The binder covers a surface of the DUF5348 domain-containing protein from Bacillota where strands bearing aromatic side chains meet a loop rich in aspartate. The structures and binding effects described here are all computed predictions, not measurements.

The target sequence: MKGGALFYNPENDRMGIYFDDGTTESGLHCGDPMEVKVDGKWVSTRLEMSEQWYLVGIKDVDSIDGLKVRL

The starting design, a 92-residue minibinder: MLERLQEYIREGRSEEAARALLELAERGELSKQEVYILMLVISSYAEFRAFVKRFARERGMSVKEARRVIREMPPEEAARLFLEFIEELRAQ

Folding the sequences together gives this model.
Amino acid sequence: MKGGALFYNPENDRMGIYFDDGTTESGLHCGDPMEVKVDGKWVSTRLEMSEQWYLVGIKDVDSIDGLKVRL
Amino acid sequence: MLERLQEYIREGRSEEAARALLELAERGELSKQEVYILMLVISSYAEFRAFVKRFARERGMSVKEARRVIREMPPEEAARLFLEFIEELRAQ
Repeated sequence: MKGGALFYNPENDRMGIYFDDGTTESGLHCGDPMEVKVDGKWVSTRLEMSEQWYLVGIKDVDSIDGLKVRL
Repeated sequence: MLERLQEYIREGRSEEAARALLELAERGELSKQEVYILMLVISSYAEFRAFVKRFARERGMSVKEARRVIREMPPEEAARLFLEFIEELRAQ
């Protein structure tokens, strides 16, 4: 599994990942699956776009920037 | 000294990382977007959220607007405010 942090990429209006090894995914797509770390636990989710980018089932966040994810 | 910054991140040395970030930003070596991404990486999600919330409270704006302002301000200004926050967090 390859871990990193989510960030919004204004150059292409998509979410990206800055990986722990210093490499970058610059543009994720709707439906892309991942695990997200919530309260110290990895939870399966997927990326979707509505009025903004969000992770399915992940509530009570004002932004997904900086959430730790792994593929 | 980007390699040193990345080493601090890997070692979990957040204050040293934030200080190195400011040095790079002051030298004009990082874009606004690069500074924003590195702040997300240096801090935990909860820490960065707290940084944005404090910025919003102190300046009387929404959290959404604060995040936009932080992303768009001059890189060295953002990095300086972030370092100050990290230093204060460690002192608590």

Every edit is to the binder. Each mutant is built on, and compared with, the best design so far, called the template.

The first mutant combines Y45->H and R49->Q in helix 4. Y45 lies against target V61, D65, G66 and L67 and hydrogen-bonds to the S63 backbone, while R49 grazes target D60 and D62. The predicted verdict is an improved binder, and both edits are carried forward. H45 keeps the tyrosine's contacts except D65, and Q49 brushes the acidic loop. Elsewhere, binder R71 gains contact with target P10, and binder R67 loses its salt bridge to target D62. The smaller ring may fit more comfortably, but neither edit can be credited alone.

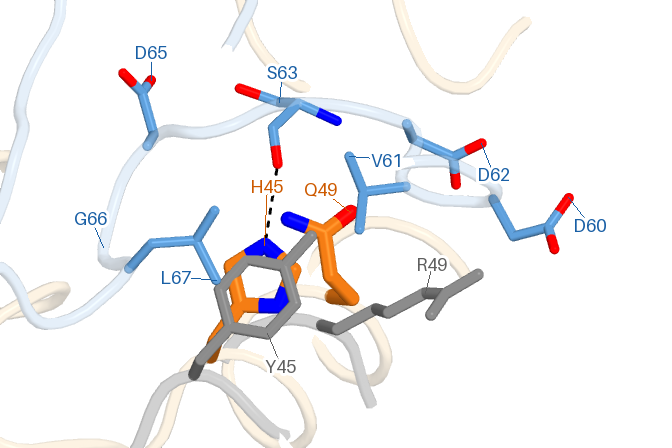
Y45->H and R49->Q beside target V61, D62, S63 and L67, with old side chains gray, new ones orange and target residues blue. These views use one predicted model apiece and draw its polar contacts as dashes; the discussion ignores those that don't recur across predictions.

Next come Y36->M in helix 3 and R67->S in helix 5. Y36 touches and hydrogen-bonds to target D65, and R67 rests on target S63. This binder is predicted to underperform the template by far. Neither replacement holds a steady contact, and binder Q33 loses its hydrogen bond to the target Y8 backbone. Methionine lacks the hydroxyl and serine the reach, so either may contribute.

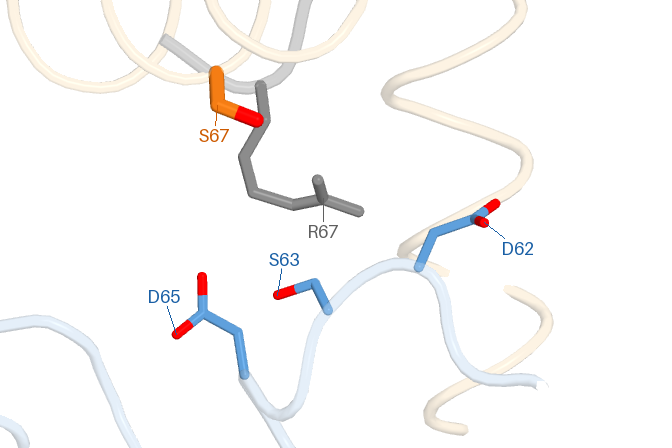
R67->S near target D62, S63 and D65.

H45->E is paired with Q49->R. H45 meets target V61, G66, L67 and the S63 backbone, with Q49 lightly touching the same loop. The pair may render the binder much less potent at binding the target. E45 keeps only L67, although R49 reaches V61 and S63 and forms a salt bridge with D62, as does binder R67. Since the starting design also has R49, suspicion falls on the glutamate, which trades a ring for negative charge near an acidic loop.

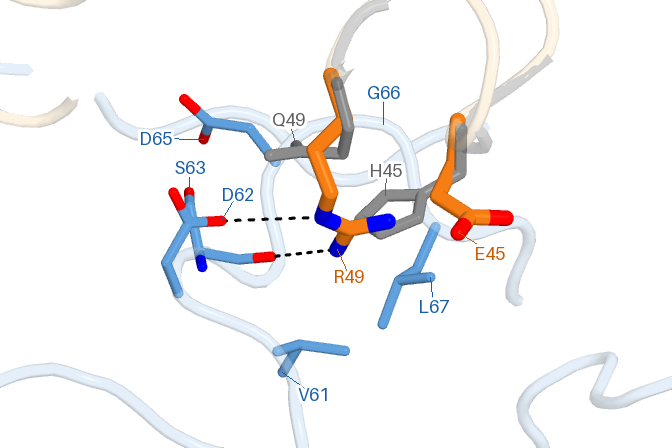
H45->E and Q49->R with target V61, D62, S63 and L67.

In helix 3, Y36->L and V41->T alter the residues that contact target D65 and Y18, respectively. Modeling suggests that the binder loses affinity. T41 still meets Y18, but L36 has no lasting contact, and binder R71 leaves target P10. As with methionine, the missing hydrogen bond at position 36 is a plausible cost, though the more polar threonine may share responsibility.

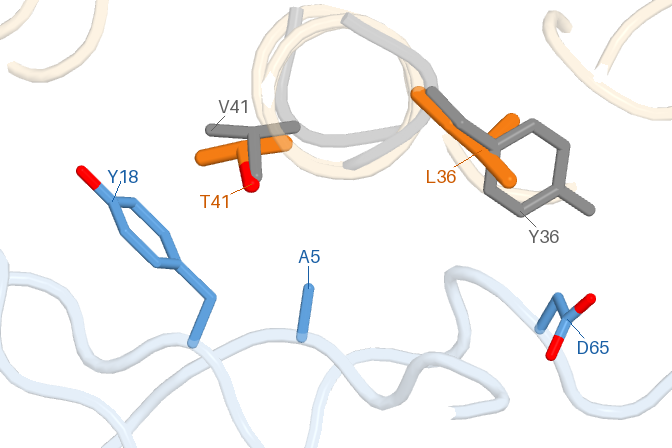
V41->T and Y36->L near target A5, Y18 and D65.

Another mutant carries L40->V and Q49->M. L40, in helix 3, nestles against target F7, D65 and G66, whereas Q49 only skims the loop. The computed verdict is a severely impaired binder. It cannot be placed reliably on the target, so its contacts are unknown. Valine may be too short to fill the leucine's place, but the methionine's effect cannot be separated.

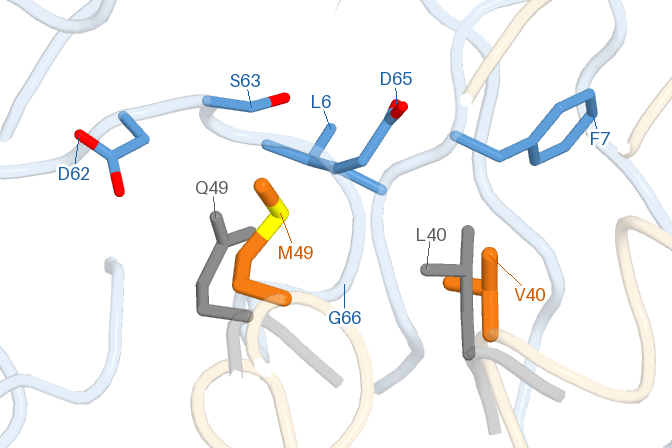
L40->V and Q49->M with target F7, D62, D65 and G66.

Q6->Y and I37->W both introduce aromatic rings. Q6, in helix 1, hydrogen-bonds to target Y18, and I37, in helix 3, sits against target F7 and Y18. In the prediction, this binder falls far behind the template. The new residues keep those contacts, with Y6 adding target G22 and W37 adding target T24. However, binder Y36 and L40 no longer lie snugly against target D65, and binder Q33 loses its backbone hydrogen bond. The added bulk may push helix 3 out of position.

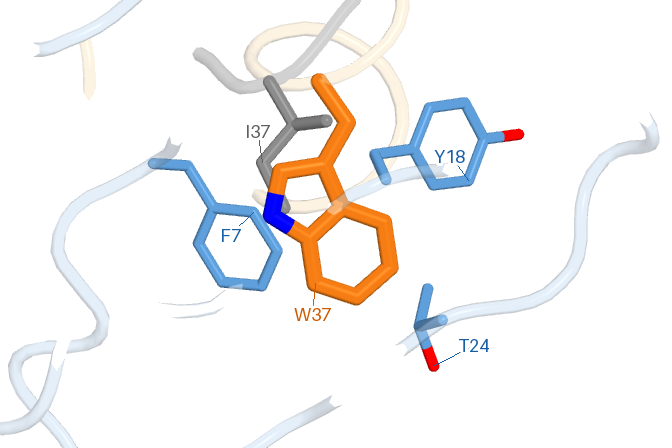
I37->W beside target F7, Y18 and T24.

Q6->R alone replaces that same hydrogen-bonding partner of target Y18. It may leave the binder about as potent at binding as the template. R6 merely skims target Y18, D20, D21 and G22, suggesting that the glutamine's hydrogen bond matters little.

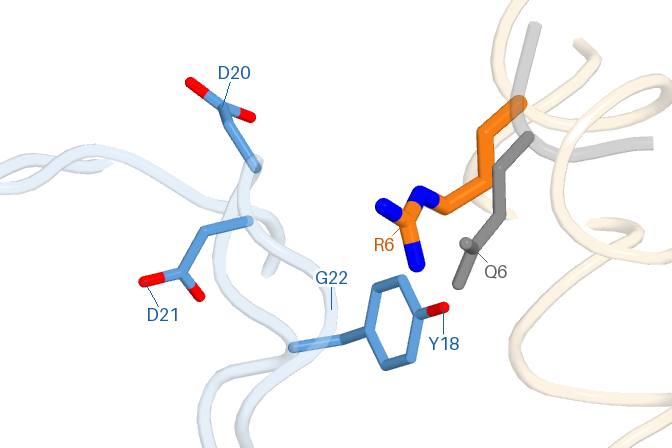
Q6->R near target Y18, D20, D21 and G22.

L38->Y changes a helix 3 leucine that leans on target Y18. Modeling suggests that the binder retains its affinity. Y38 keeps the contact and adds a hydrogen bond to Y18, which may only repay the cost of taking its hydroxyl out of water.

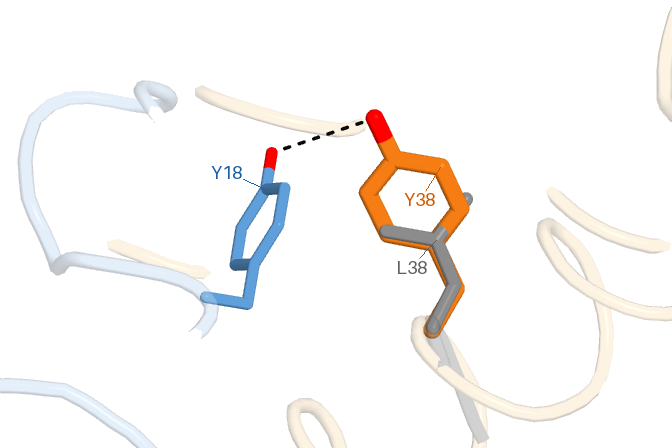
L38->Y beside target Y18.

L38->M gives the same neighbor of target Y18 an unbranched side chain. The verdict from the model is an improved binder, which becomes the template. M38 also lies against Y18, so the contacts do not explain the gain. A flexible chain may simply settle better on the ring.

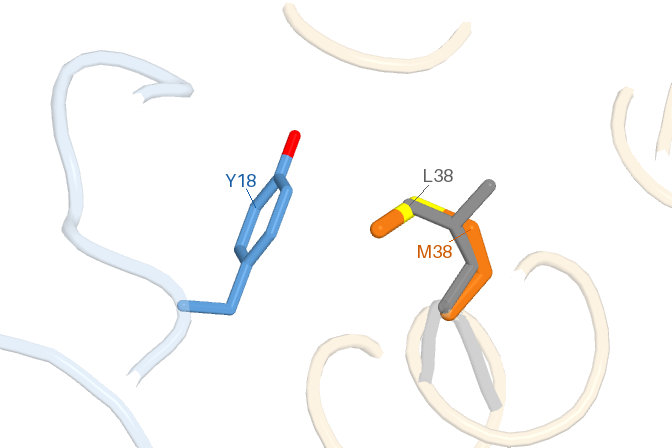
L38->M beside target Y18.

Y8->L changes a tyrosine in the binder's helix 1 that has no persistent target contact. This binder is expected to perform like the template. The leucine makes none either, as suits a position outside the interface.

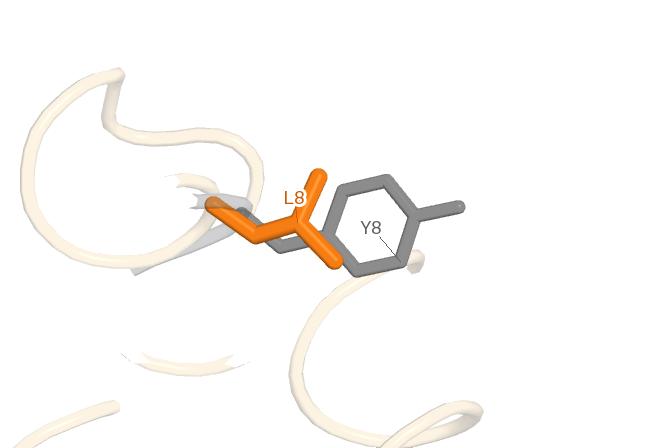
Y8->L, with no target residue close enough to be drawn.

K53->R, in helix 4, replaces a lysine that forms a salt bridge with target D62. It may render the binder more potent at binding, and it joins the template. R53 keeps the bridge, and binder Q49 now rests against D62. Arginine's broad, flat charged group may hold the carboxylate better and steady the loop.

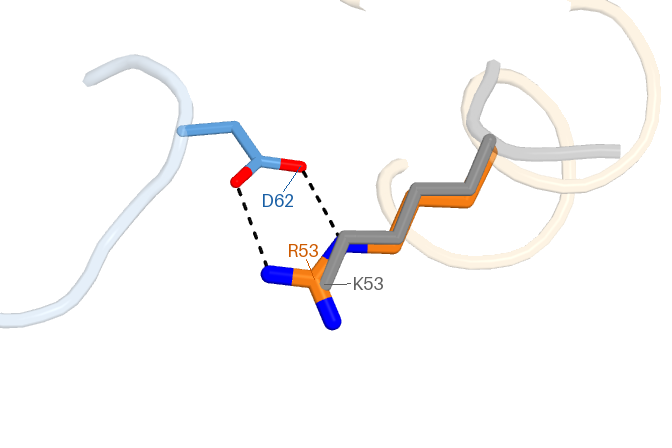
K53->R with target D62.

M38->F puts a ring in place of the methionine touching target Y18. Modeled affinity is essentially retained, and methionine stays. F38 contacts the same tyrosine, so the site appears to accept either a flexible or an aromatic hydrophobic group.

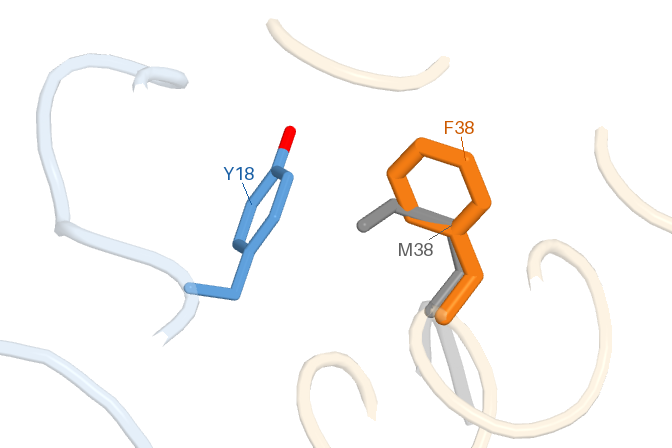
M38->F beside target Y18.

Q49->E alters a glutamine that now touches target D62 and hydrogen-bonds to its backbone. The predicted verdict is an equivalent binder. E49 keeps these contacts and adds target V61 and the S63 backbone, but it brings negative charge close to D62. The gains and the repulsion may cancel.

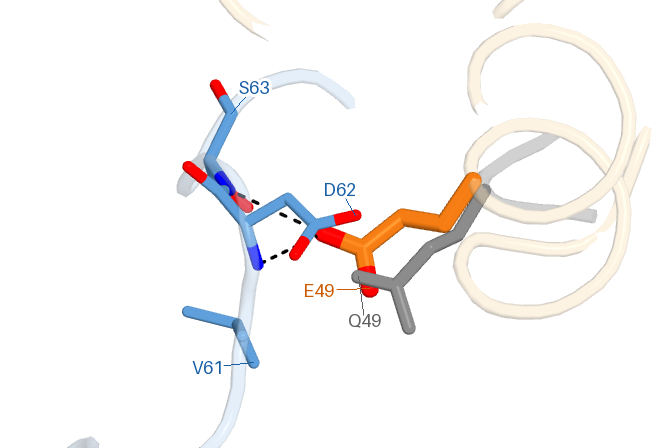
Q49->E with target V61, D62 and S63.

Q6->M comes together with R67->F. By now Q6 only brushes target Y18 and G22, while R67 still rests on target S63. This binder is computed to match the template. M6 grazes Y18, and F67 covers target D62 and S63. Binder Q33 trades its bond to the target Y8 backbone for one to N9, and binder Q49 gains one to the S63 backbone. Position 67 may need size more than charge, though it is never edited alone.

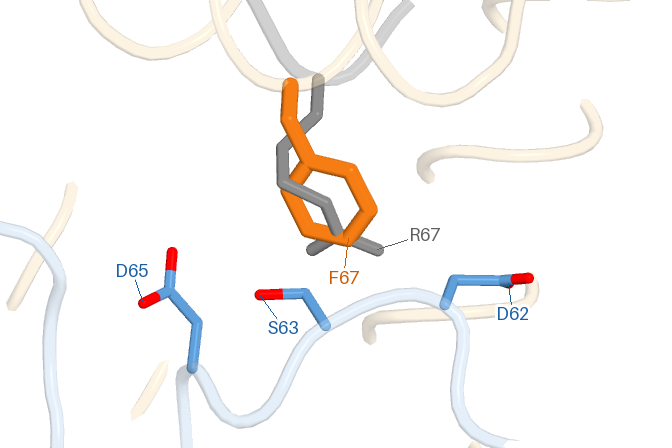
R67->F near target D62, S63 and D65.

H45->I replaces the ring that meets target V61, G66 and L67 and bonds to the S63 backbone. It may render the binder far less potent at binding. I45 keeps G66 and L67 but loses V61 and the hydrogen bond, and binder Q49 lets go of target D62. Tyrosine and histidine both reach V61 and S63, whereas glutamate and isoleucine do not, so a ring with a hydrogen-bond donor probably anchors this loop.

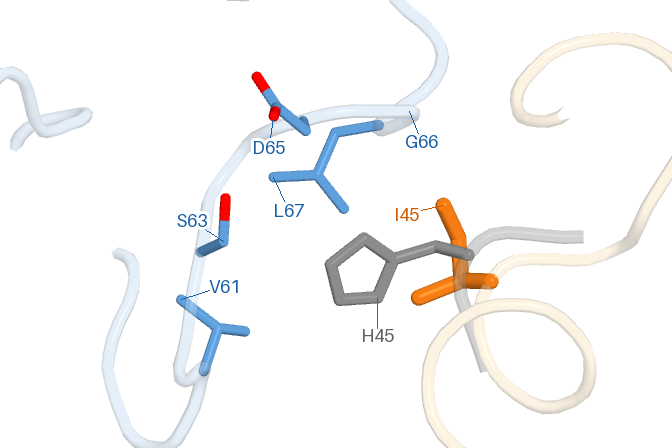
H45->I with target V61, S63, G66 and L67.

Q6->E puts a charge on the residue that skims target Y18 and G22. Modeling suggests that affinity holds steady. E6 has only a glancing contact with Y18, consistent with a tolerant position at the rim.

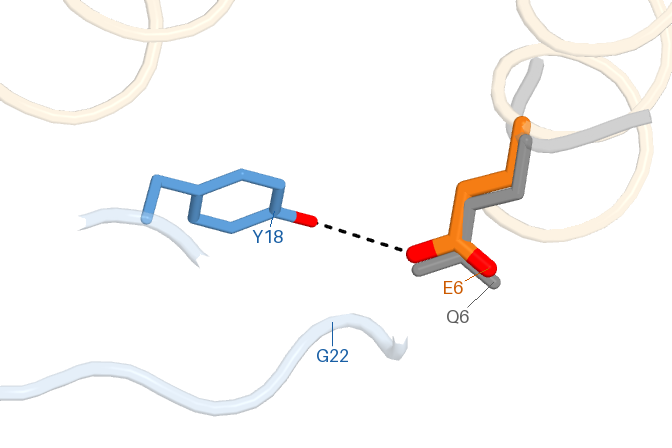
Q6->E near target Y18 and G22.

R71->K, in helix 5, changes an arginine that touches target P10 and forms a salt bridge with target D65. The computed verdict is an equivalent binder. K71 keeps the bridge without touching P10, which suggests that the proline contact is dispensable.

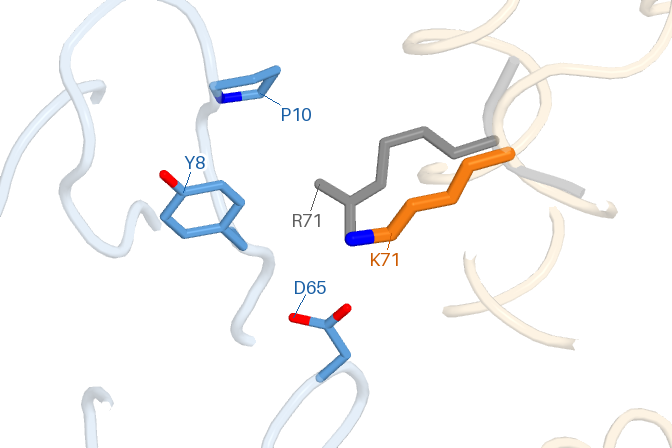
R71->K with target Y8, P10 and D65.

The best design overall carries L38->M, Y45->H, R49->Q and K53->R. It is predicted to bind far better than the starting design, with a confidently modeled interface.

Its sequence: MLERLQEYIREGRSEEAARALLELAERGELSKQEVYIMMLVISSHAEFQAFVRRFARERGMSVKEARRVIREMPPEEAARLFLEFIEELRAQ

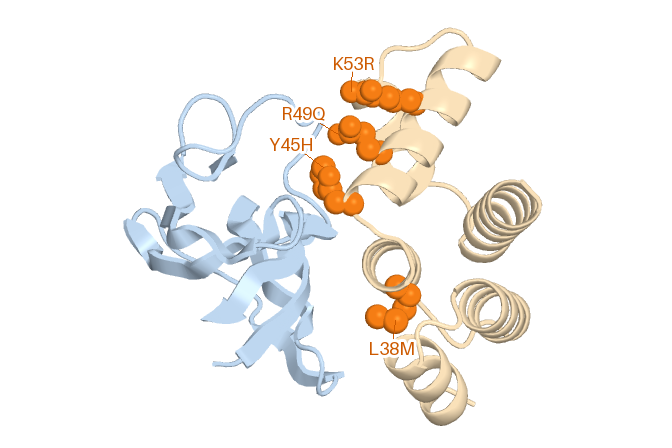
The final complex, with the target pale blue, the binder pale orange and the side chains that differ from the start as orange spheres.

Against this target, the predictions favor a hydrophobic helix face over the target's F7 and Y18, formed by binder I37, L40, V41 and methionine or phenylalanine at 38. Binder L40 also makes a backbone hydrogen bond to target K68. At the target's acidic loop, they favor a hydrogen-bonding ring at binder position 45, with histidine in the best design, and glutamine or glutamate at 49. Target D62 is best served by arginine at binder position 53, and target D65 by tyrosine at 36 and either arginine or lysine at 71. Binder position 67 seems to suit a large side chain, while 6 and 8 tolerate the single edits tried.

The clearest thing to avoid is losing the ring at 45. Paired edits also caution against removing the tyrosine at 36, shortening 40 or 67, and crowding 37. Extra contacts alone do not reliably improve predicted binding, especially when they disturb those already in place.